The target is large ribosomal subunit protein uL24.

Target sequence: MESGKLLKTKIRVGDNVVVISGASAGKRGKVLAINKEKGRVVVEGVNKRDKYLRPSQANPQGGKVNIEFPIHISNVMYFCDRCKKGTRIGIQVKDNNKTRVCKGCGKSIDK

Starting nanobody sequence: EVQLVESGGGLVKPGGSLRLSCAASGFTFRGYRMAWFRQAPGKEREFVSAIDLYGSTTYADSVKGRFTISRDNAKNSLYLQMNSLRAEDTAVYYCAAGIEYLEDIYDPDDYAYWGQGTLVTVSS

Here is the predicted structure of the unmutated complex.
């Protein structure tokens, strides 16, 4: 696989996901960010670490924030509230529009 | 539960001013990039302005010099001072939050948290 190739994923920012492998397995949360070049995702409540902000005009004291750090996107699956588990995402095409659906129950993921 | 609640919208004449506020709760506000987007009827949501964790600001070309974004980390609040308003500024204005690792600060699809919006109408 060529370096720099964009990750192809059906997961989007705002999706609810579950971690399926690694140190955070079993945790669930909202996708906060996706890095398509590196195949990484940031998930709310997952892989939280301290980050030290340098002092600046907006934050004169700087300080520590405890925030989520990226994990590899292969470690997460879309979490379906109806199926109550991680599921694959399917694509349904209607009238030249693609919508994402849960492959477990068929319901639309997109609002 | 994360919440972003916009206020301060209303009807104003061209050339007038409004100040929008966004009250945030449920997350560590000072650790997030904050942004304003707007959506006019029949149009896609478009970027207005952003302010990062360190206070650095970015503006859409159409609002530069007229709009000023600011944040108050002690009050968990984001502001947009809109001066010299024009009819083309008429839109629903949305508060958004994203983490530092956003791929594209101009793309609404990269922001995880959104408010419900406040309507700004600029009319004679």

All structures and binding changes described here are computational predictions, and none has been confirmed by measurement.

In round 1, the binder's Y111→E substitution is predicted to reduce affinity sharply. Y111, in CDR3, only grazes target V13, yet the variant cannot be placed reliably on the target. So slight a contact does not explain the loss, although the aromatic ring may support the loop's shape.

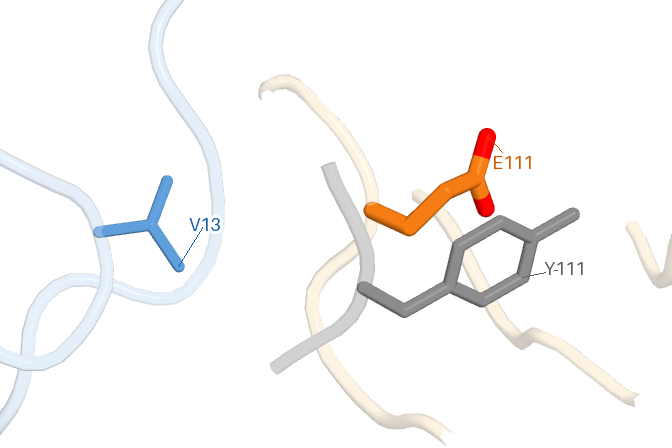
Y111→E beside target V13, with the old side chain gray, the new one orange and the target residue blue. These views use one predicted model apiece and draw its polar contacts as dashes; the text follows the consensus of the predictions, so the two can differ.

In round 2, the predicted consequence of Y101→F + Y111→H is greatly weakened binding. Both CDR3 tyrosines make only marginal contact, Y101 with target A33, V42, E68 and F69. No dependable complex emerges, and the effects of the two mutations cannot be separated.

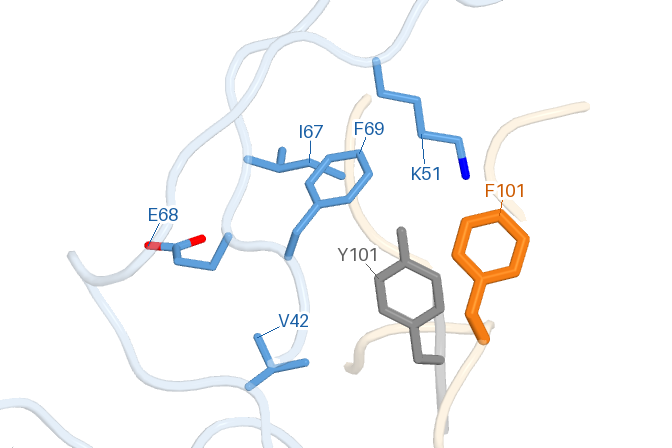
Y101→F with target V42, K51, I67, E68 and F69.

In round 3, Y32→V + I99→G makes the modelled nanobody bind far worse. Y32 in CDR1 lightly touches target L32 and E68, while I99 in CDR3 rests against target L32, A33 and V42. Glycine would leave that hydrophobic patch uncovered, but there is no reliable structure to confirm this, and either mutation could contribute.

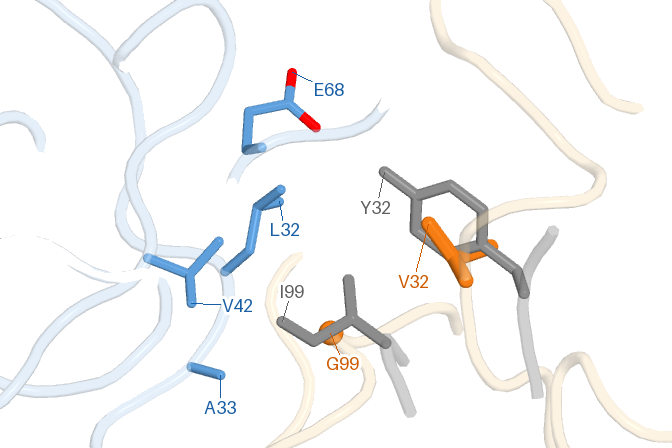
Y32→V + I99→G with target L32, A33, V42 and E68.

In round 4, predicted affinity after Y54→E is essentially unchanged. This CDR2 tyrosine lies against target L53, R54 and S56. Glutamate gives up that packing but keeps the backbone hydrogen bond to S56. Binder N73, in the framework, loses its hydrogen bond to target N59, while new packing elsewhere against target K51 and F69 may compensate.

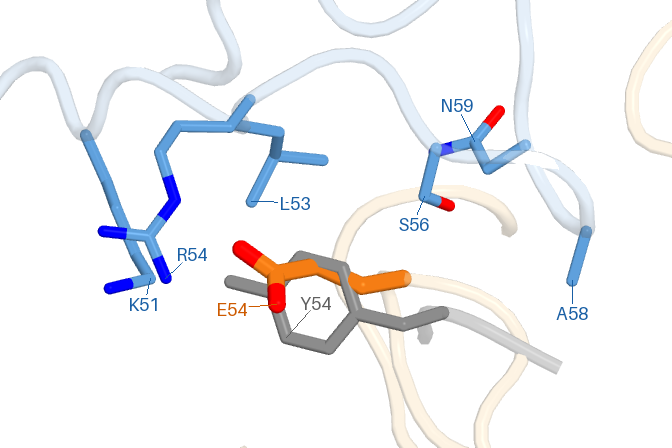
Y54→E with target K51, L53, R54, S56, A58 and N59.

If the binder is given Y54→D, as in round 5, it is expected to bind worse. Aspartate only brushes target S56 and A58, and the backbone bond to S56 disappears, as do the bonds from binder L53 and N73 to target N59. Since glutamate is tolerated, shorter reach is a likelier cause than charge.

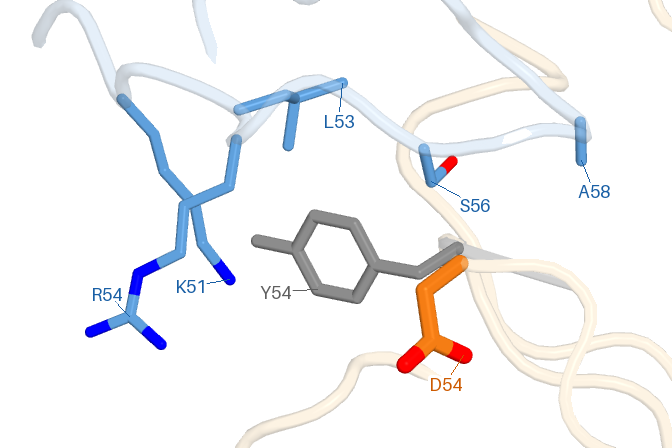
Y54→D with target K51, L53, R54, S56 and A58.

In round 6, Y54→W + E103→T + Y113→E greatly reduces computed affinity. In the parent sequence, CDR3 residue E103 contacts target N35 and bonds to the backbone of K36, while binder Y113 lies against target K30 and L32 and hydrogen-bonds to E44. Glutamate at 113 might repel E44, but the variant's placement is uncertain and no mutation is isolated.

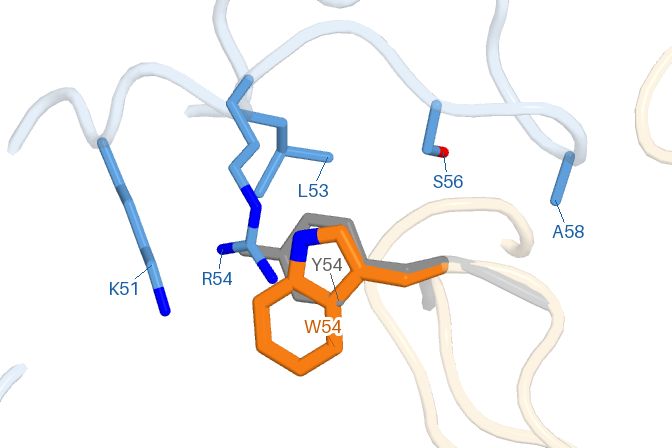
Y54→W, overlaid on the parent's pose, with target K51, L53, R54, S56 and A58.

In round 7, the modelled consequence of R30→W is preserved binding. This CDR1 arginine bonds to the backbone of target K64 and touches V65. Tryptophan spreads across target L53, N59 and G62 through V65. The broader packing may be offset by losing the K64 bond and those from binder L53 and N73 to target N59.

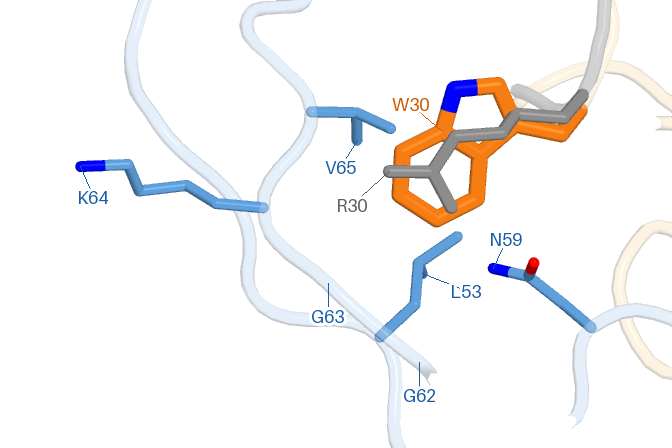
R30→W with target L53, N59 and G62 through V65.

In round 8, D110→E is predicted to make the nanobody bind better. The CDR3 side chain keeps its charge and gains a methylene, but it only skims target V13 and L32 before and after, so the contacts do not explain the gain. This variant becomes the parent sequence.

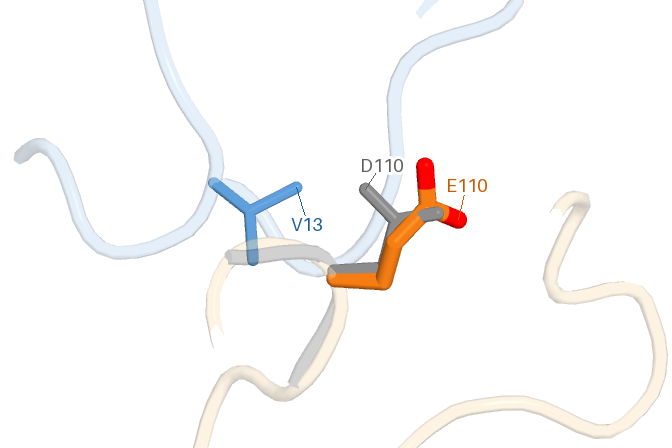
D110→E with target V13.

In round 9, computed affinity after Y54→T + E100→N + Y113→D is much reduced. The mutations remove two packed aromatic rings and the salt bridge from binder E100 to target K51, and could put an acid near target E44. With no trustworthy model of the complex, the cost of each remains unknown.

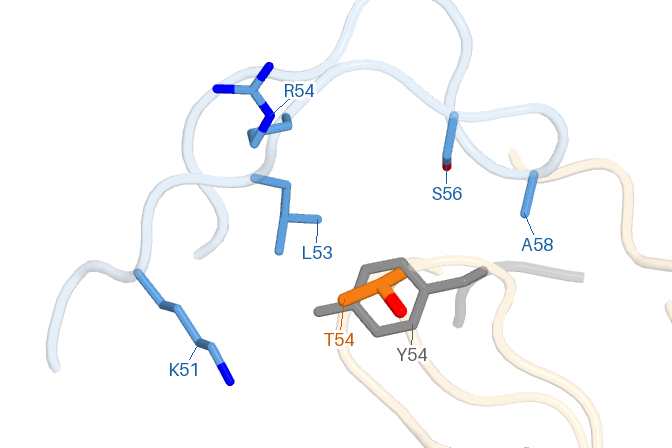
Y54→T with target K51, L53, R54, S56 and A58.

Given D109→L in round 10, the binder is expected to bind about as well as before. Both side chains make only glancing contact with target V13, which suggests that charge at this CDR3 position matters little.

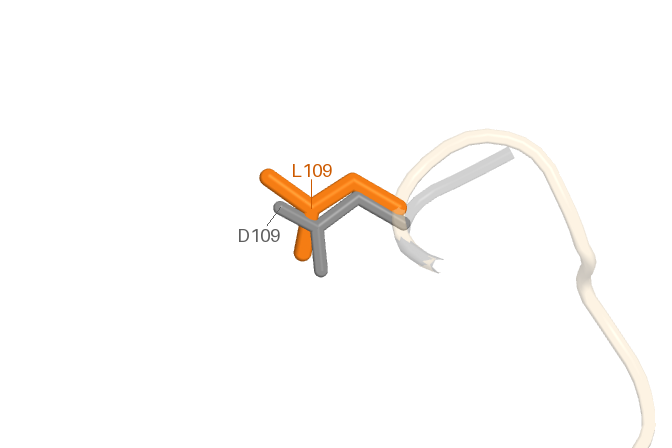
D109→L, with no target residue close enough to be drawn.

In round 11, the L53→P substitution in CDR2 markedly lowers predicted affinity. The leucine sits loosely by target L53, S56, A58 and N59. Proline packs against target L53 and binder Y54 gains a backbone bond to target S56, but binder N73 loses its bonds to target A58 and N59. Proline's constrained backbone may shift how the binder meets this target loop.

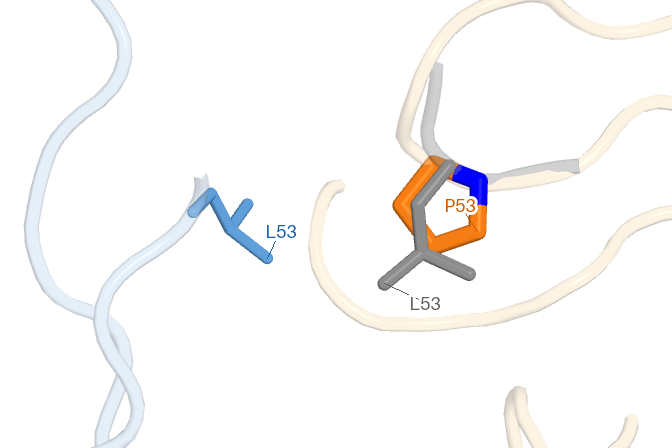
Binder L53→P with target L53.

In round 12, the computed consequence of Y54→E + E100→V + E103→Q is much weaker binding. Position 54 trades its packing for a backbone bond to target S56, valine replaces the salt bridge to target K51 with packing, and position 103 stays peripheral. Binder Y101 gains contact with target V42, F69 and P70. These changes do not clearly account for so large a loss.

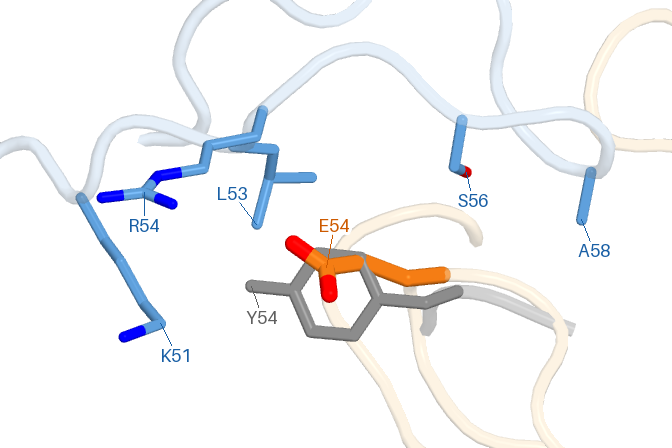
Y54→E with target K51, L53, R54, S56 and A58.

In round 13, Y101→F + E110→S + Y111→W makes the modelled nanobody bind better. Y101 hydrogen-bonds to target K51 in the parent sequence, whereas phenylalanine, lacking the hydroxyl, settles against the nonpolar target residues V42, F69 and P70. Positions 110 and 111 remain marginal. The new packing is a plausible cause, though not an isolated one, and all three mutations are carried forward.

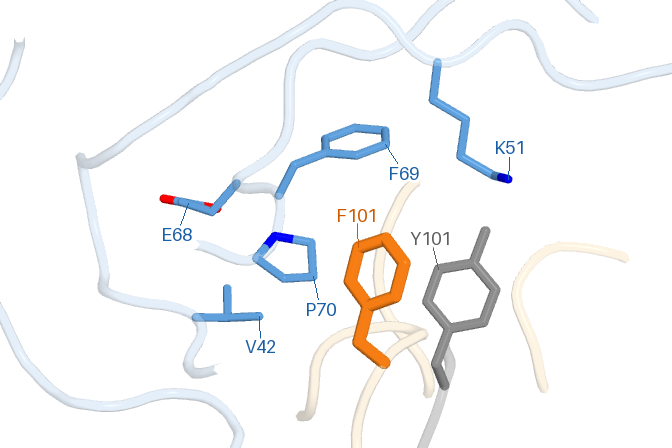
Y101→F with target V42, K51, E68, F69 and P70.

In round 14, predicted affinity after G55→F + I99→W + S110→M is reduced. F55 in CDR2 presses against target A58 and N59, while binder N73 loses its bonds to both, perhaps through crowding. W99 leaves target L32, reaches A33 and P70, and bonds to the backbone of E68. Binder M110 stays peripheral, and Y54 loses its packing against target S56.

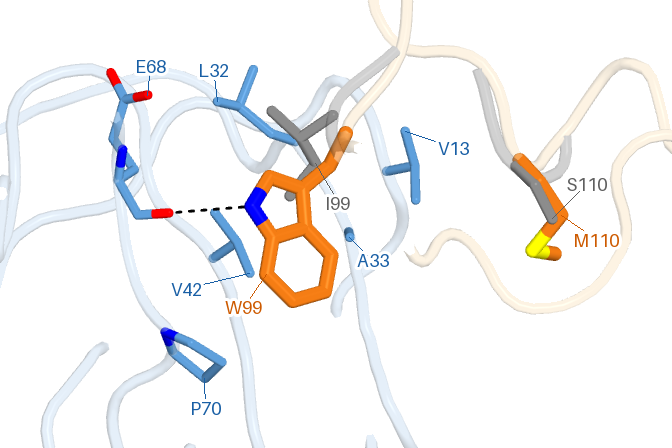
I99→W + S110→M with target V13, L32, A33, V42, E68 and P70.

If the binder receives R30→E + E100→V, as in round 15, it is expected to bind better. E30 keeps contact with target V65 but lacks the backbone bond to K64. V100 lies against target K51 in place of the salt bridge, and binder E103 gains packing and a hydrogen bond with target N35. Glutamate at 30 may suit the lysine-rich target, but neither mutation is tested alone. Both enter the parent sequence.

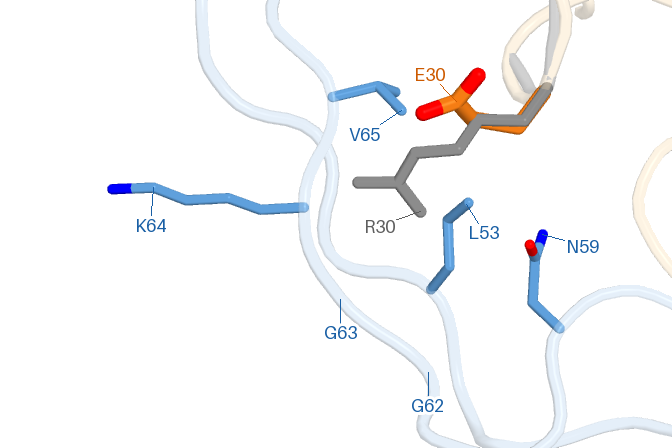
R30→E with target L53, N59 and G62 through V65.

In round 16, G31→W + D109→V + Y113→K severely reduces computed affinity. G31 in CDR1 only grazes target V65, as binder D109 does target V13, whereas Y113 engages target L32 and E44. No reliable binding mode is found. Added bulk at 31 or loss of the ring at 113 could be responsible.

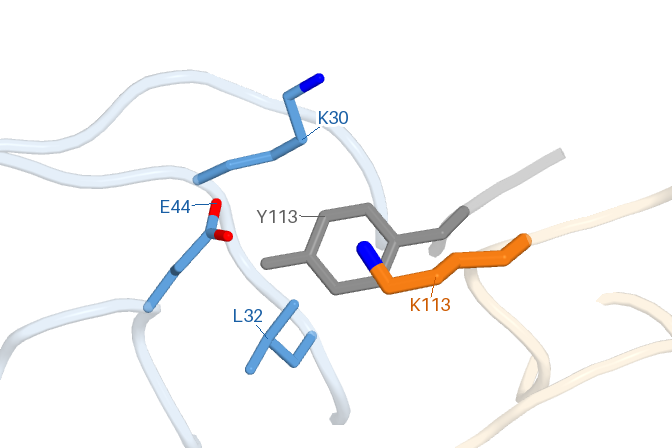
Y113→K with target K30, L32 and E44.

In round 17, the predicted consequence of I99→T + F101→Y + E103→K is little change in binding. T99 keeps target L32 and adds A33 but gives up V42, I67 and E68, while Y101 packs as phenylalanine does. K103 exchanges the contacts with target N35 for a salt bridge to E37, and binder Y32 bonds to target E68. Gains and losses may cancel, and the parent sequence is retained.

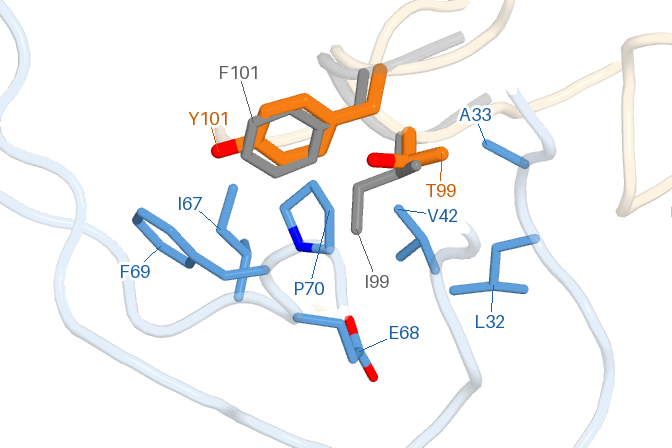
I99→T + F101→Y with target L32, A33, V42 and I67 through P70.

In round 18, modelled affinity after Y54→Q + I99→W is greatly reduced. Q54 keeps contact with target L53 and S56 and forms hydrogen bonds with R54 and S56. W99 again reaches target P70 and the E68 backbone. However, binder T28 and E30 lose their packing against target V65, and V100 moves from target K51 to I67. The bulky indole may displace the binder, although its effect is not isolated.

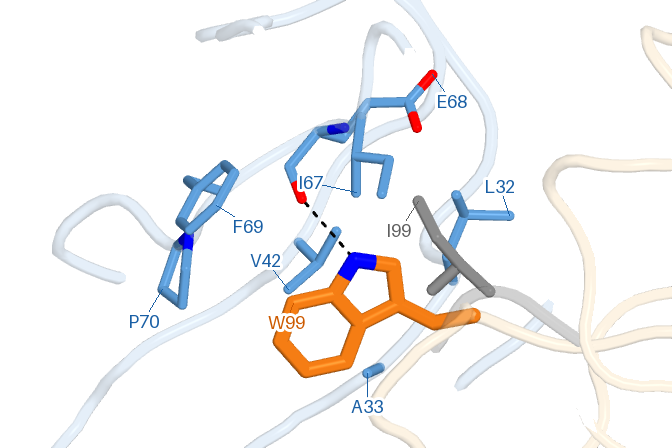
I99→W with target L32, A33, V42 and I67 through P70.

The best design is that of round 15, which is predicted to bind far better than the starting nanobody and differs from it by R30→E + E100→V + Y101→F + D110→S + Y111→W.

Final sequence: EVQLVESGGGLVKPGGSLRLSCAASGFTFEGYRMAWFRQAPGKEREFVSAIDLYGSTTYADSVKGRFTISRDNAKNSLYLQMNSLRAEDTAVYYCAAGIVFLEDIYDPDSWAYWGQGTLVTVSS

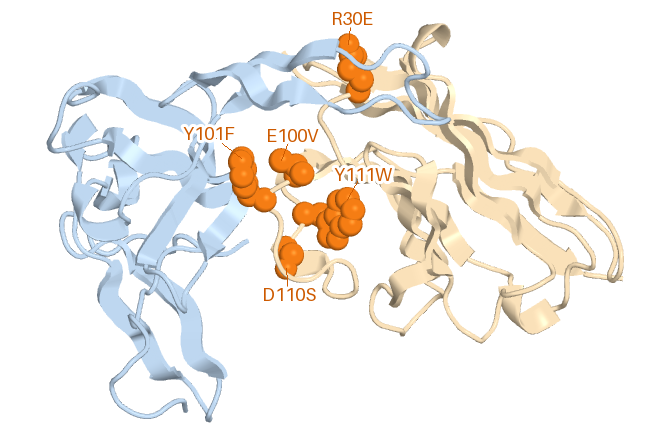
The final complex, with the target pale blue, the binder pale orange and side chains that differ from the start as orange spheres.

The predictions favor a largely hydrophobic CDR3 contact surface: I99 against target L32, V42, I67 and E68, V100 against target K51, and an aromatic ring at 101 against target V42, F69 and P70. Binder A112 and Y113 cover target L32, with Y113 also bonding to target E44, and binder E103 bonds to target N35. Outside CDR3, T28 and E30 rest on target V65, Y54 lies along target L53, R54 and S56, and N73 bonds to target A58 and N59. A large aromatic residue appears preferred at 111 despite its slight contact, whereas 30 and 109 accept quite different side chains.

The predictions disfavor proline at binder position 53, aspartate at 54 and glutamate at 111, each tested alone. Glycine or tryptophan at 99 and charged residues at 113 also appear unfavorable, though only on the evidence of combined mutations. Added contacts do not necessarily raise predicted affinity when they come at the expense of existing ones.